Scientist: Our target is a BFN domain-containing protein from an unclassified Bacteroidota bacterium, possibly just one domain of it.

Its sequence is MGRKALNIIGISSSNSQHNTFALILGIKDTDMRIPIIIGAYEAQAIAIELEGMSPSRPLTHDLVKNLLNSFDIIVTEVCINRFSQGVFYSIVKLSNGDKNIEVDSRTSDAIAIAVRFKCPIYAEDDVIKQSAMKEEKEEESDNDFIEKEDHTGTMSLGELEEYLEELIAQENYEEASRVRDEIKRLKEES

The starting minibinder is QDSLFAFYVEKFGQRLYLLFFVLAMIMKNPDYTPEEKEEMKEKFMKRMREVMEEMREFMRRFREQQ

Backbone model:
Amino acid sequence: MGRKALNIIGISSSNSQHNTFALILGIKDTDMRIPIIIGAYEAQAIAIELEGMSPSRPLTHDLVKNLLNSFDIIVTEVCINRFSQGVFYSIVKLSNGDKNIEVDSRTSDAIAIAVRFKCPIYAEDDVIKQSAMKEEKEEESDNDFIEKEDHTGTMSLGELEEYLEELIAQENYEEASRVRDEIKRLKEES
Amino acid sequence: QDSLFAFYVEKFGQRLYLLFFVLAMIMKNPDYTPEEKEEMKEKFMKRMREVMEEMREFMRRFREQQ
């Protein structure tokens, strides 16, 4: 019957599929995590807001916020209220000061909206029981990750920035993924 | 201490990869003009440099606390 507050830990790429991501939600005051698989567009919407960036044109969830604000409606909270057959269901709570309404939403959209309104995110206890896991130390989640070599070609951060800029300018996003692997090597330099 | 260090370094890497990915999606999106794409590229490059600087500062402070 109860619920717990969540925070966004981050978004991780899926090792097994392109354009799929895991949104990682932490449960306040615990080491428990809820991983939610989301698509590329949802990951974009959440990530750009988390980094405090604004595109020159509003994204879908920016438009939703603008439309609601145009009628003095705010989102007061989001709650992940059901988990069934691998699918998370959420409620977005709206308020105009006088009336409160709950609207069903895909959880990825609810989170993208919550970060824009900066409202609390909750999960009901039964969702947590069914879906949460302790912080994972499993090292075998991606075996293709093992094939790479810790090459001596470790680049400085400045060199990495230059290389990244060049790859993006050439739209060479496959090599951009390799640059990500080099960034992971920076964690081992220390 | 080592697990805390590894946690933050991995977190910086995830942020950089995600910025990379989002920029790639923007550059493929036909709803952006060439001028808007160039503006977004500059913003994302700047943000990635800021994240890298945060990581450098974290590593410097961690070393000083050894």

Where does it bind?

Colleague: Its two helices lie across target strands, helices and loops, where hydrophobic residues such as F21, I48, M53 and I168 mix with charged ones such as E51 and R57. The structures and binding effects we discuss are all computed, not measured. Each mutant is compared with the reference, the best design so far.

Scientist: Give me a verdict on F7→E/E36→D: tighter, looser or the same?

Colleague: About the same in the prediction, so the reference stays. In helix 1, F7 only grazes the target, and glutamate finds no lasting partner. In helix 2, E36 touches the target's S56 and R57, while the shorter aspartate forms a salt bridge with R57. The pose shifts, trading some contacts for others.

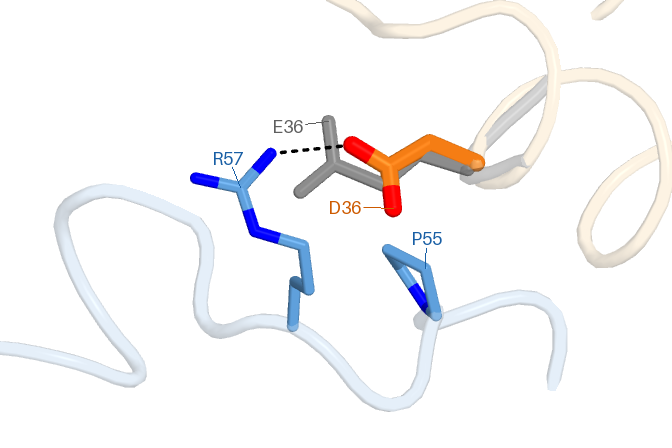
E36→D near the target's P55 and R57, with the old binder overlaid on the new pose, the old side chain gray, the new orange and target residues blue. Only one of the repeated predictions is pictured each time, with dashes for its possible hydrogen bonds; the description keeps to bonds found in a majority of the models.

Scientist: Would A6→R/K11→R improve our hit?

Colleague: Yes, a predicted improvement, and it becomes the reference. Both sit in helix 1. Position 6 has no stable contact either way, and position 11 still just brushes the target's I9. The pose moves and the binder's M40 reaches the target's S56, but the contacts don't really explain the gain.

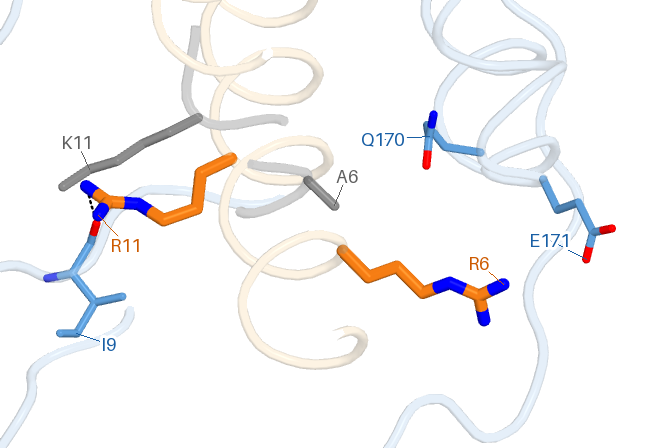
A6→R/K11→R with the target's I9, Q170 and E171.

Scientist: True or false: V22→R/R47→Y would favor binding.

Colleague: False; it is predicted to disfavor binding strongly, and we drop it. V22, in helix 1, rests against the target's Q44 and I48. R47, in helix 2, lies on the target's M53 and holds E51 by a salt bridge and a backbone hydrogen bond. The mutant has no reliable pose. Crowding at 22 or lost charge at 47 could be responsible.

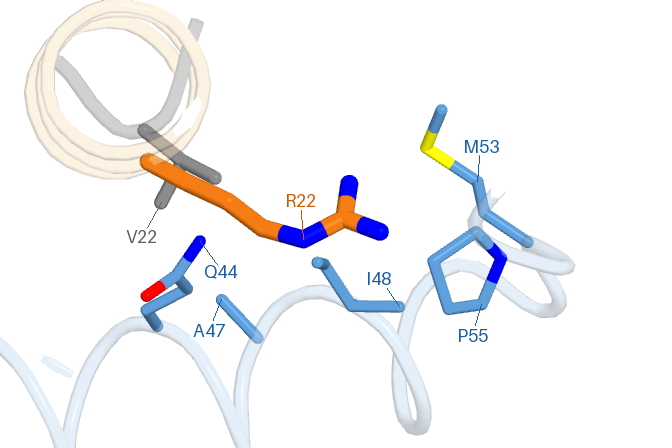
V22→R overlaid on the earlier pose, with the target's Q44, A47, I48, M53 and P55.

Scientist: Does R6→E/F20→P make this a weaker binder?

Colleague: Yes, much weaker by prediction, so it is discarded. Glutamate at 6 barely reaches the target's K137. F20 touches the target's V179 in this reference, while proline makes no lasting contact, and the pose shifts. Proline lacks a backbone hydrogen-bond donor and probably distorts helix 1, though the charge reversal at 6 may contribute.

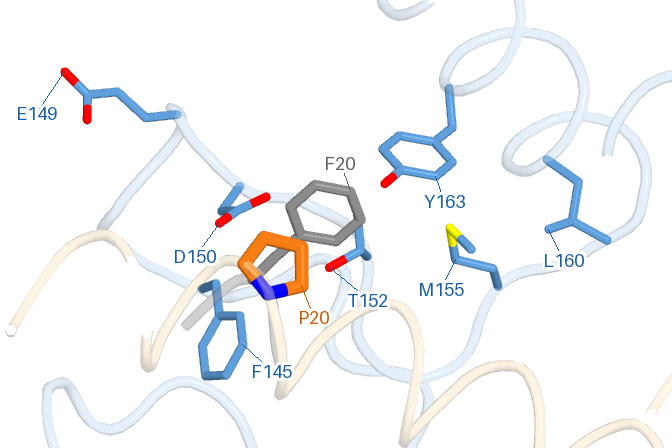
F20→P with the target's F145, M155, L160 and Y163.

Scientist: Does F5→Y/R15→N weaken binding?

Colleague: It does, severely in the model, so the reference stands. Both are in helix 1, where F5 has no regular partner and R15 forms a salt bridge with the target's E51. No dependable pose emerges. I suspect the short, neutral asparagine, which cannot replace that bridge, but the swaps aren't separated.

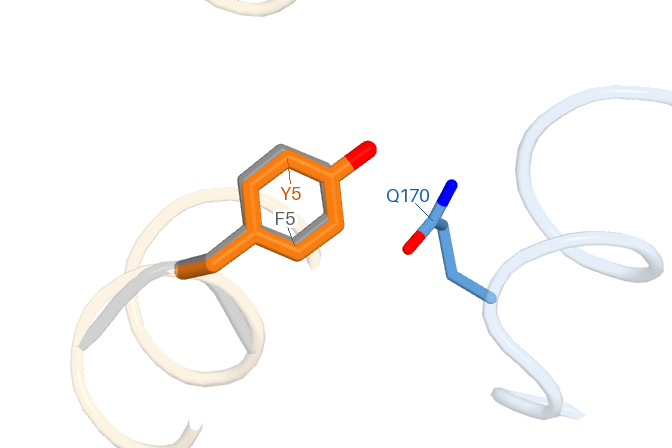
F5→Y overlaid on the earlier pose, with the target's Q170.

Scientist: Evaluate the effect of E10→I/E42→V on affinity.

Colleague: Predicted affinity decreases, and neither is kept. E10, in helix 1, sits near the like-charged target E138, and isoleucine packs there instead. Position 42, in helix 2, stays out of contact. Relieving repulsion sounds helpful, but the pose shifts and the binder's F44 leaves the target's I48. Both new residues are beta-branched and may suit a helix less well.

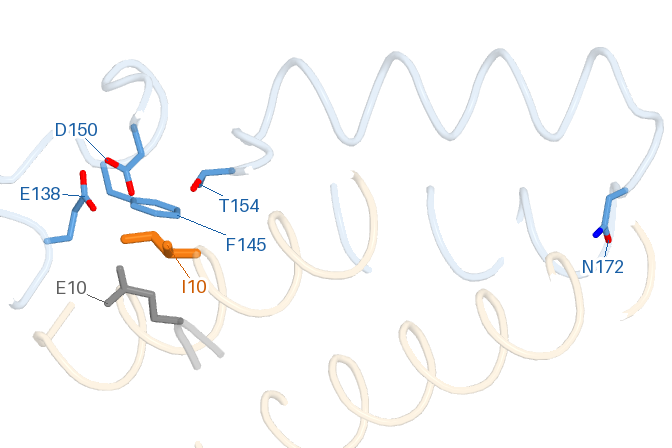
E10→I with the target's E138, F145, D150, T154 and N172.

Scientist: Tighter, looser or the same with E38→D/R47→L?

Colleague: Far looser, as computed, so we keep the reference. Position 38, in helix 2, has no stable contact before or after. Leucine at 47 still touches the target's E51 and M53, but loses the salt bridge and hydrogen bond, and the pose moves. Packing alone apparently cannot replace arginine here, although aspartate may also destabilize the helix.

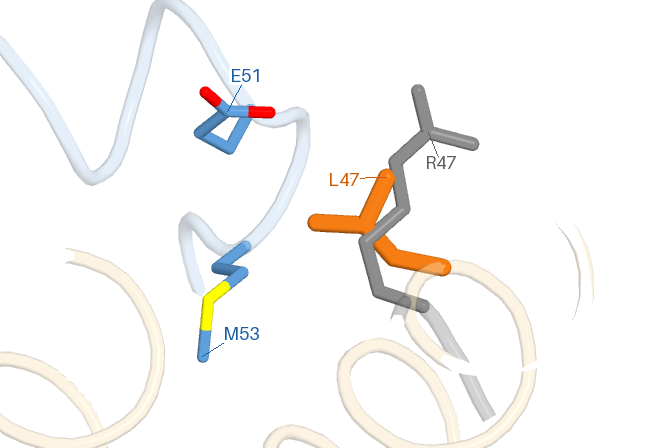
R47→L with the target's E51 and M53.

Scientist: Would L18→V/M52→K improve on the reference?

Colleague: Yes, it is predicted to, and both swaps carry forward. In helix 1, the smaller valine keeps leucine's contacts with the target's I11 and F21 but gives up A47. In helix 2, M52 has no consistent partner, whereas lysine forms a salt bridge with the target's E165. The pose also shifts, so neither swap earns sole credit.

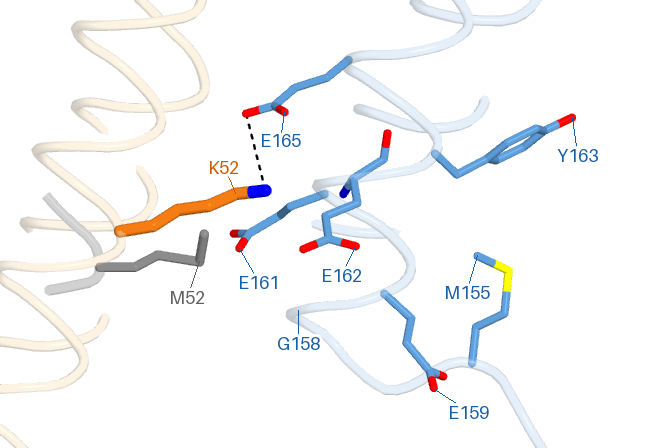
M52→K with the target's E159, E161, E162 and E165.

Scientist: True or false: L19→M/M25→I would favor binding.

Colleague: False; modelled binding suffers badly, and it is set aside. In helix 1, L19 lies against the target's E51, and methionine adds M53. Isoleucine at 25 touches the same target residues as methionine: A40, Y41 and Q44. Yet the pose shifts, again parting the binder's F44 from the target's I48. Side-chain shape may matter, but the contacts leave so large a loss unexplained.

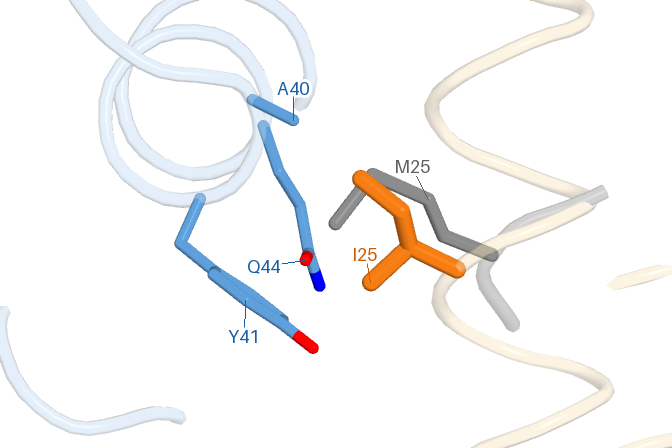
M25→I with the target's A40, Y41 and Q44.

Scientist: Would L4→A/K52→S make it a weaker binder?

Colleague: Not weaker, just about equivalent in the prediction, so the reference is unchanged. Position 4, early in helix 1, has no stable contact either way. Serine at 52 loses the bridge to the target's E165 and only skims E175 and V179 in a shifted pose. That bridge therefore seems dispensable.

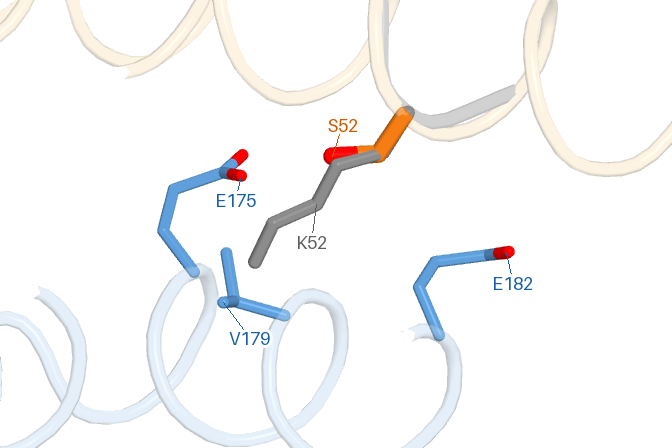
K52→S near the target's E175, V179 and E182, with the old binder overlaid on the new pose.

Scientist: Does F20→A/K43→M weaken binding?

Colleague: No, it is predicted to strengthen it, giving a new reference. F20 now touches the target's L164, I168, A176 and R180, and alanine keeps only L164. In helix 2, K43 trades a hydrogen bond to the target's S54 backbone for methionine packing along M53, S54 and P55. That largely nonpolar stretch plausibly suits methionine, while alanine, unlike proline, favors a helix. Either could contribute.

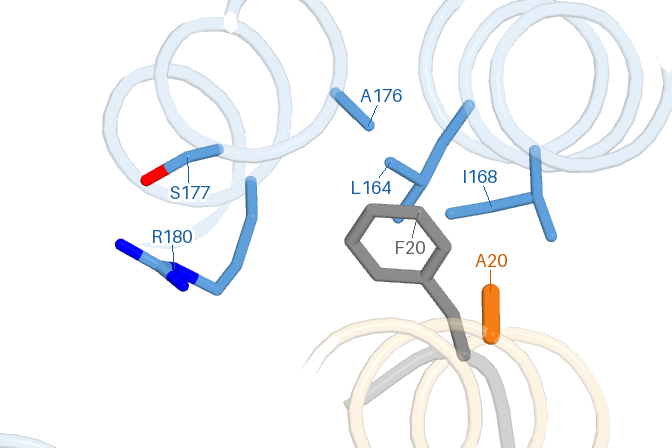
F20→A with the target's L164, I168, A176, S177 and R180.

Scientist: What is the effect of L23→D/E36→P on affinity?

Colleague: Expected affinity falls sharply, and we drop it. L23, in helix 1, packs against the target's I168, and E36 now has a salt bridge with the target's R57. The mutant finds no trustworthy pose. Aspartate would put charge against a hydrophobic residue, while proline removes the acid and may disturb helix 2.

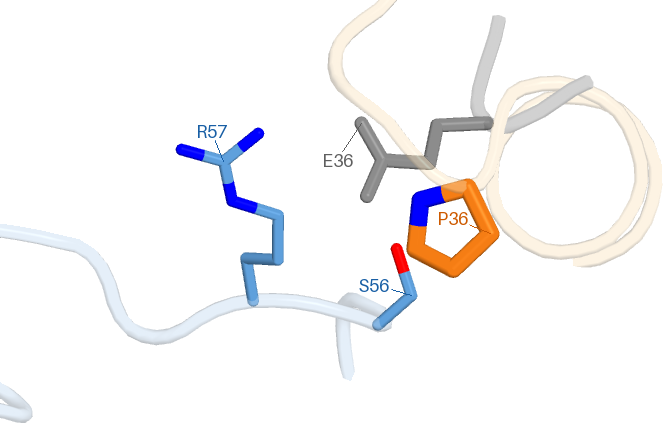
E36→P overlaid on the earlier pose, with the target's S56 and R57.

Scientist: Your verdict on F7→Y/K28→R?

Colleague: Much the same predicted binding, so neither is adopted. F7 now packs against the target's I9 and R33, which tyrosine only grazes. K28, late in helix 1, has no regular partner, and arginine comes near the like-charged target R180. Neither change seems to matter much.

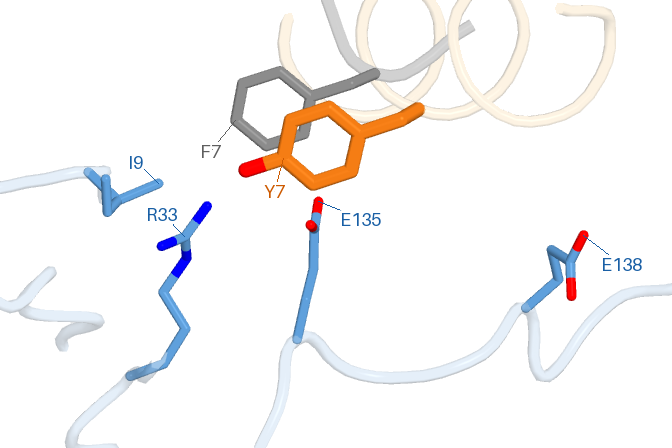
F7→Y with the target's I9, R33, E135 and E138.

Scientist: Would V9→I/F21→Q improve our hit?

Colleague: No, the prediction is a lateral change, and the reference holds. Both are in helix 1, with position 9 out of contact either way. The binder's F21 touches the target's N19, F21 and R180. Glutamine keeps the target's F21 and hydrogen-bonds to S13, perhaps offsetting the contacts lost as the pose shifts.

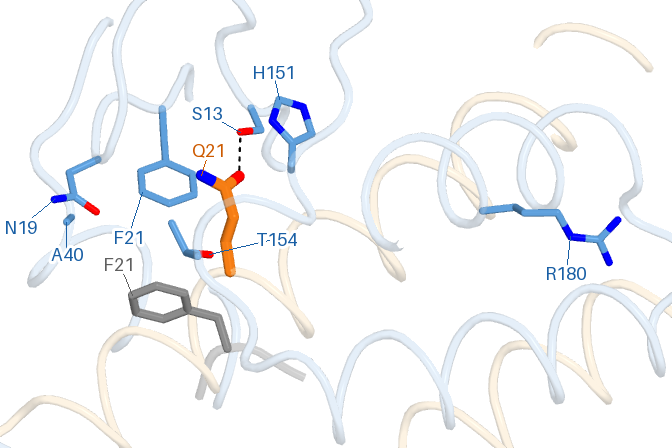
The binder's F21→Q with the target's S13, N19, F21 and R180.

Scientist: True or false: F5→M/Y17→K would favor binding.

Colleague: False; predicted binding is essentially unaffected, so it isn't kept. Y17, in helix 1, touches the target's S13, F21, L164, R180 and I183, whereas lysine merely brushes N15. But methionine at 5 gains the target's L157, and in the shifted pose the binder's R6 and V9 also find partners, which may compensate.

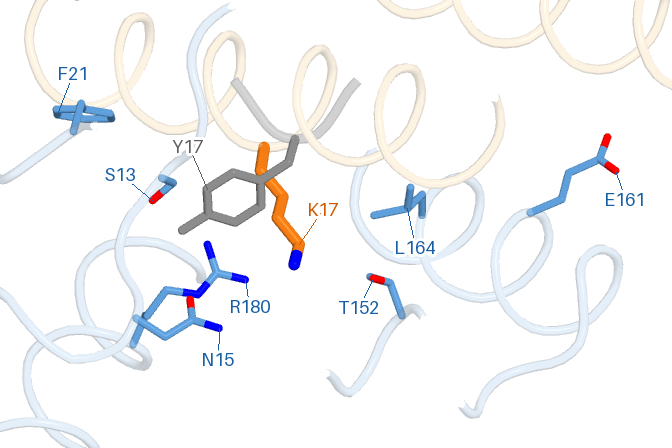
Y17→K with the target's S13, N15, F21, L164 and R180.

Scientist: Which design comes out best overall?

Colleague: The one carrying A6→R/K11→R/L18→V/F20→A/K43→M/M52→K. It is predicted to bind far better than the start, with a confidently modelled interface.

Its sequence is QDSLFRFYVERFGQRLYVLAFVLAMIMKNPDYTPEEKEEMKEMFMKRMREVKEEMREFMRRFREQQ

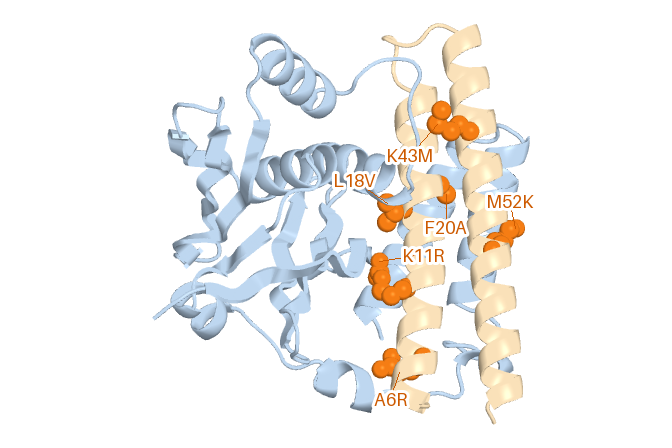
The whole final complex, with the target pale blue, the binder pale orange and side chains that differ from the start as orange spheres.

Scientist: So what does this target want from a binder?

Colleague: With swaps always paired, the lessons are inferences. The predictions favor arginines at binder positions 15 and 47, both pairing with the target's E51, and an acid at 36 facing its R57. They favor nonpolar packing around these: V18 on the target's I11 and F21, V22 and F44 on its I48, L23 on its I168, M25 on its A40 and Y41, and M43 along its M53 to P55 loop. Alanine suffices at binder position 20, and R11 ends up hydrogen-bonding to the target's I11 backbone and S12. Binder positions 7, 17, 21 and 52 look more forgiving.

The predictions argue against losing either arginine at the target's E51, putting proline in the helices or placing charge at binder positions 22 and 23. Even conservative swaps at 19 and 25, made together, fare badly in the model.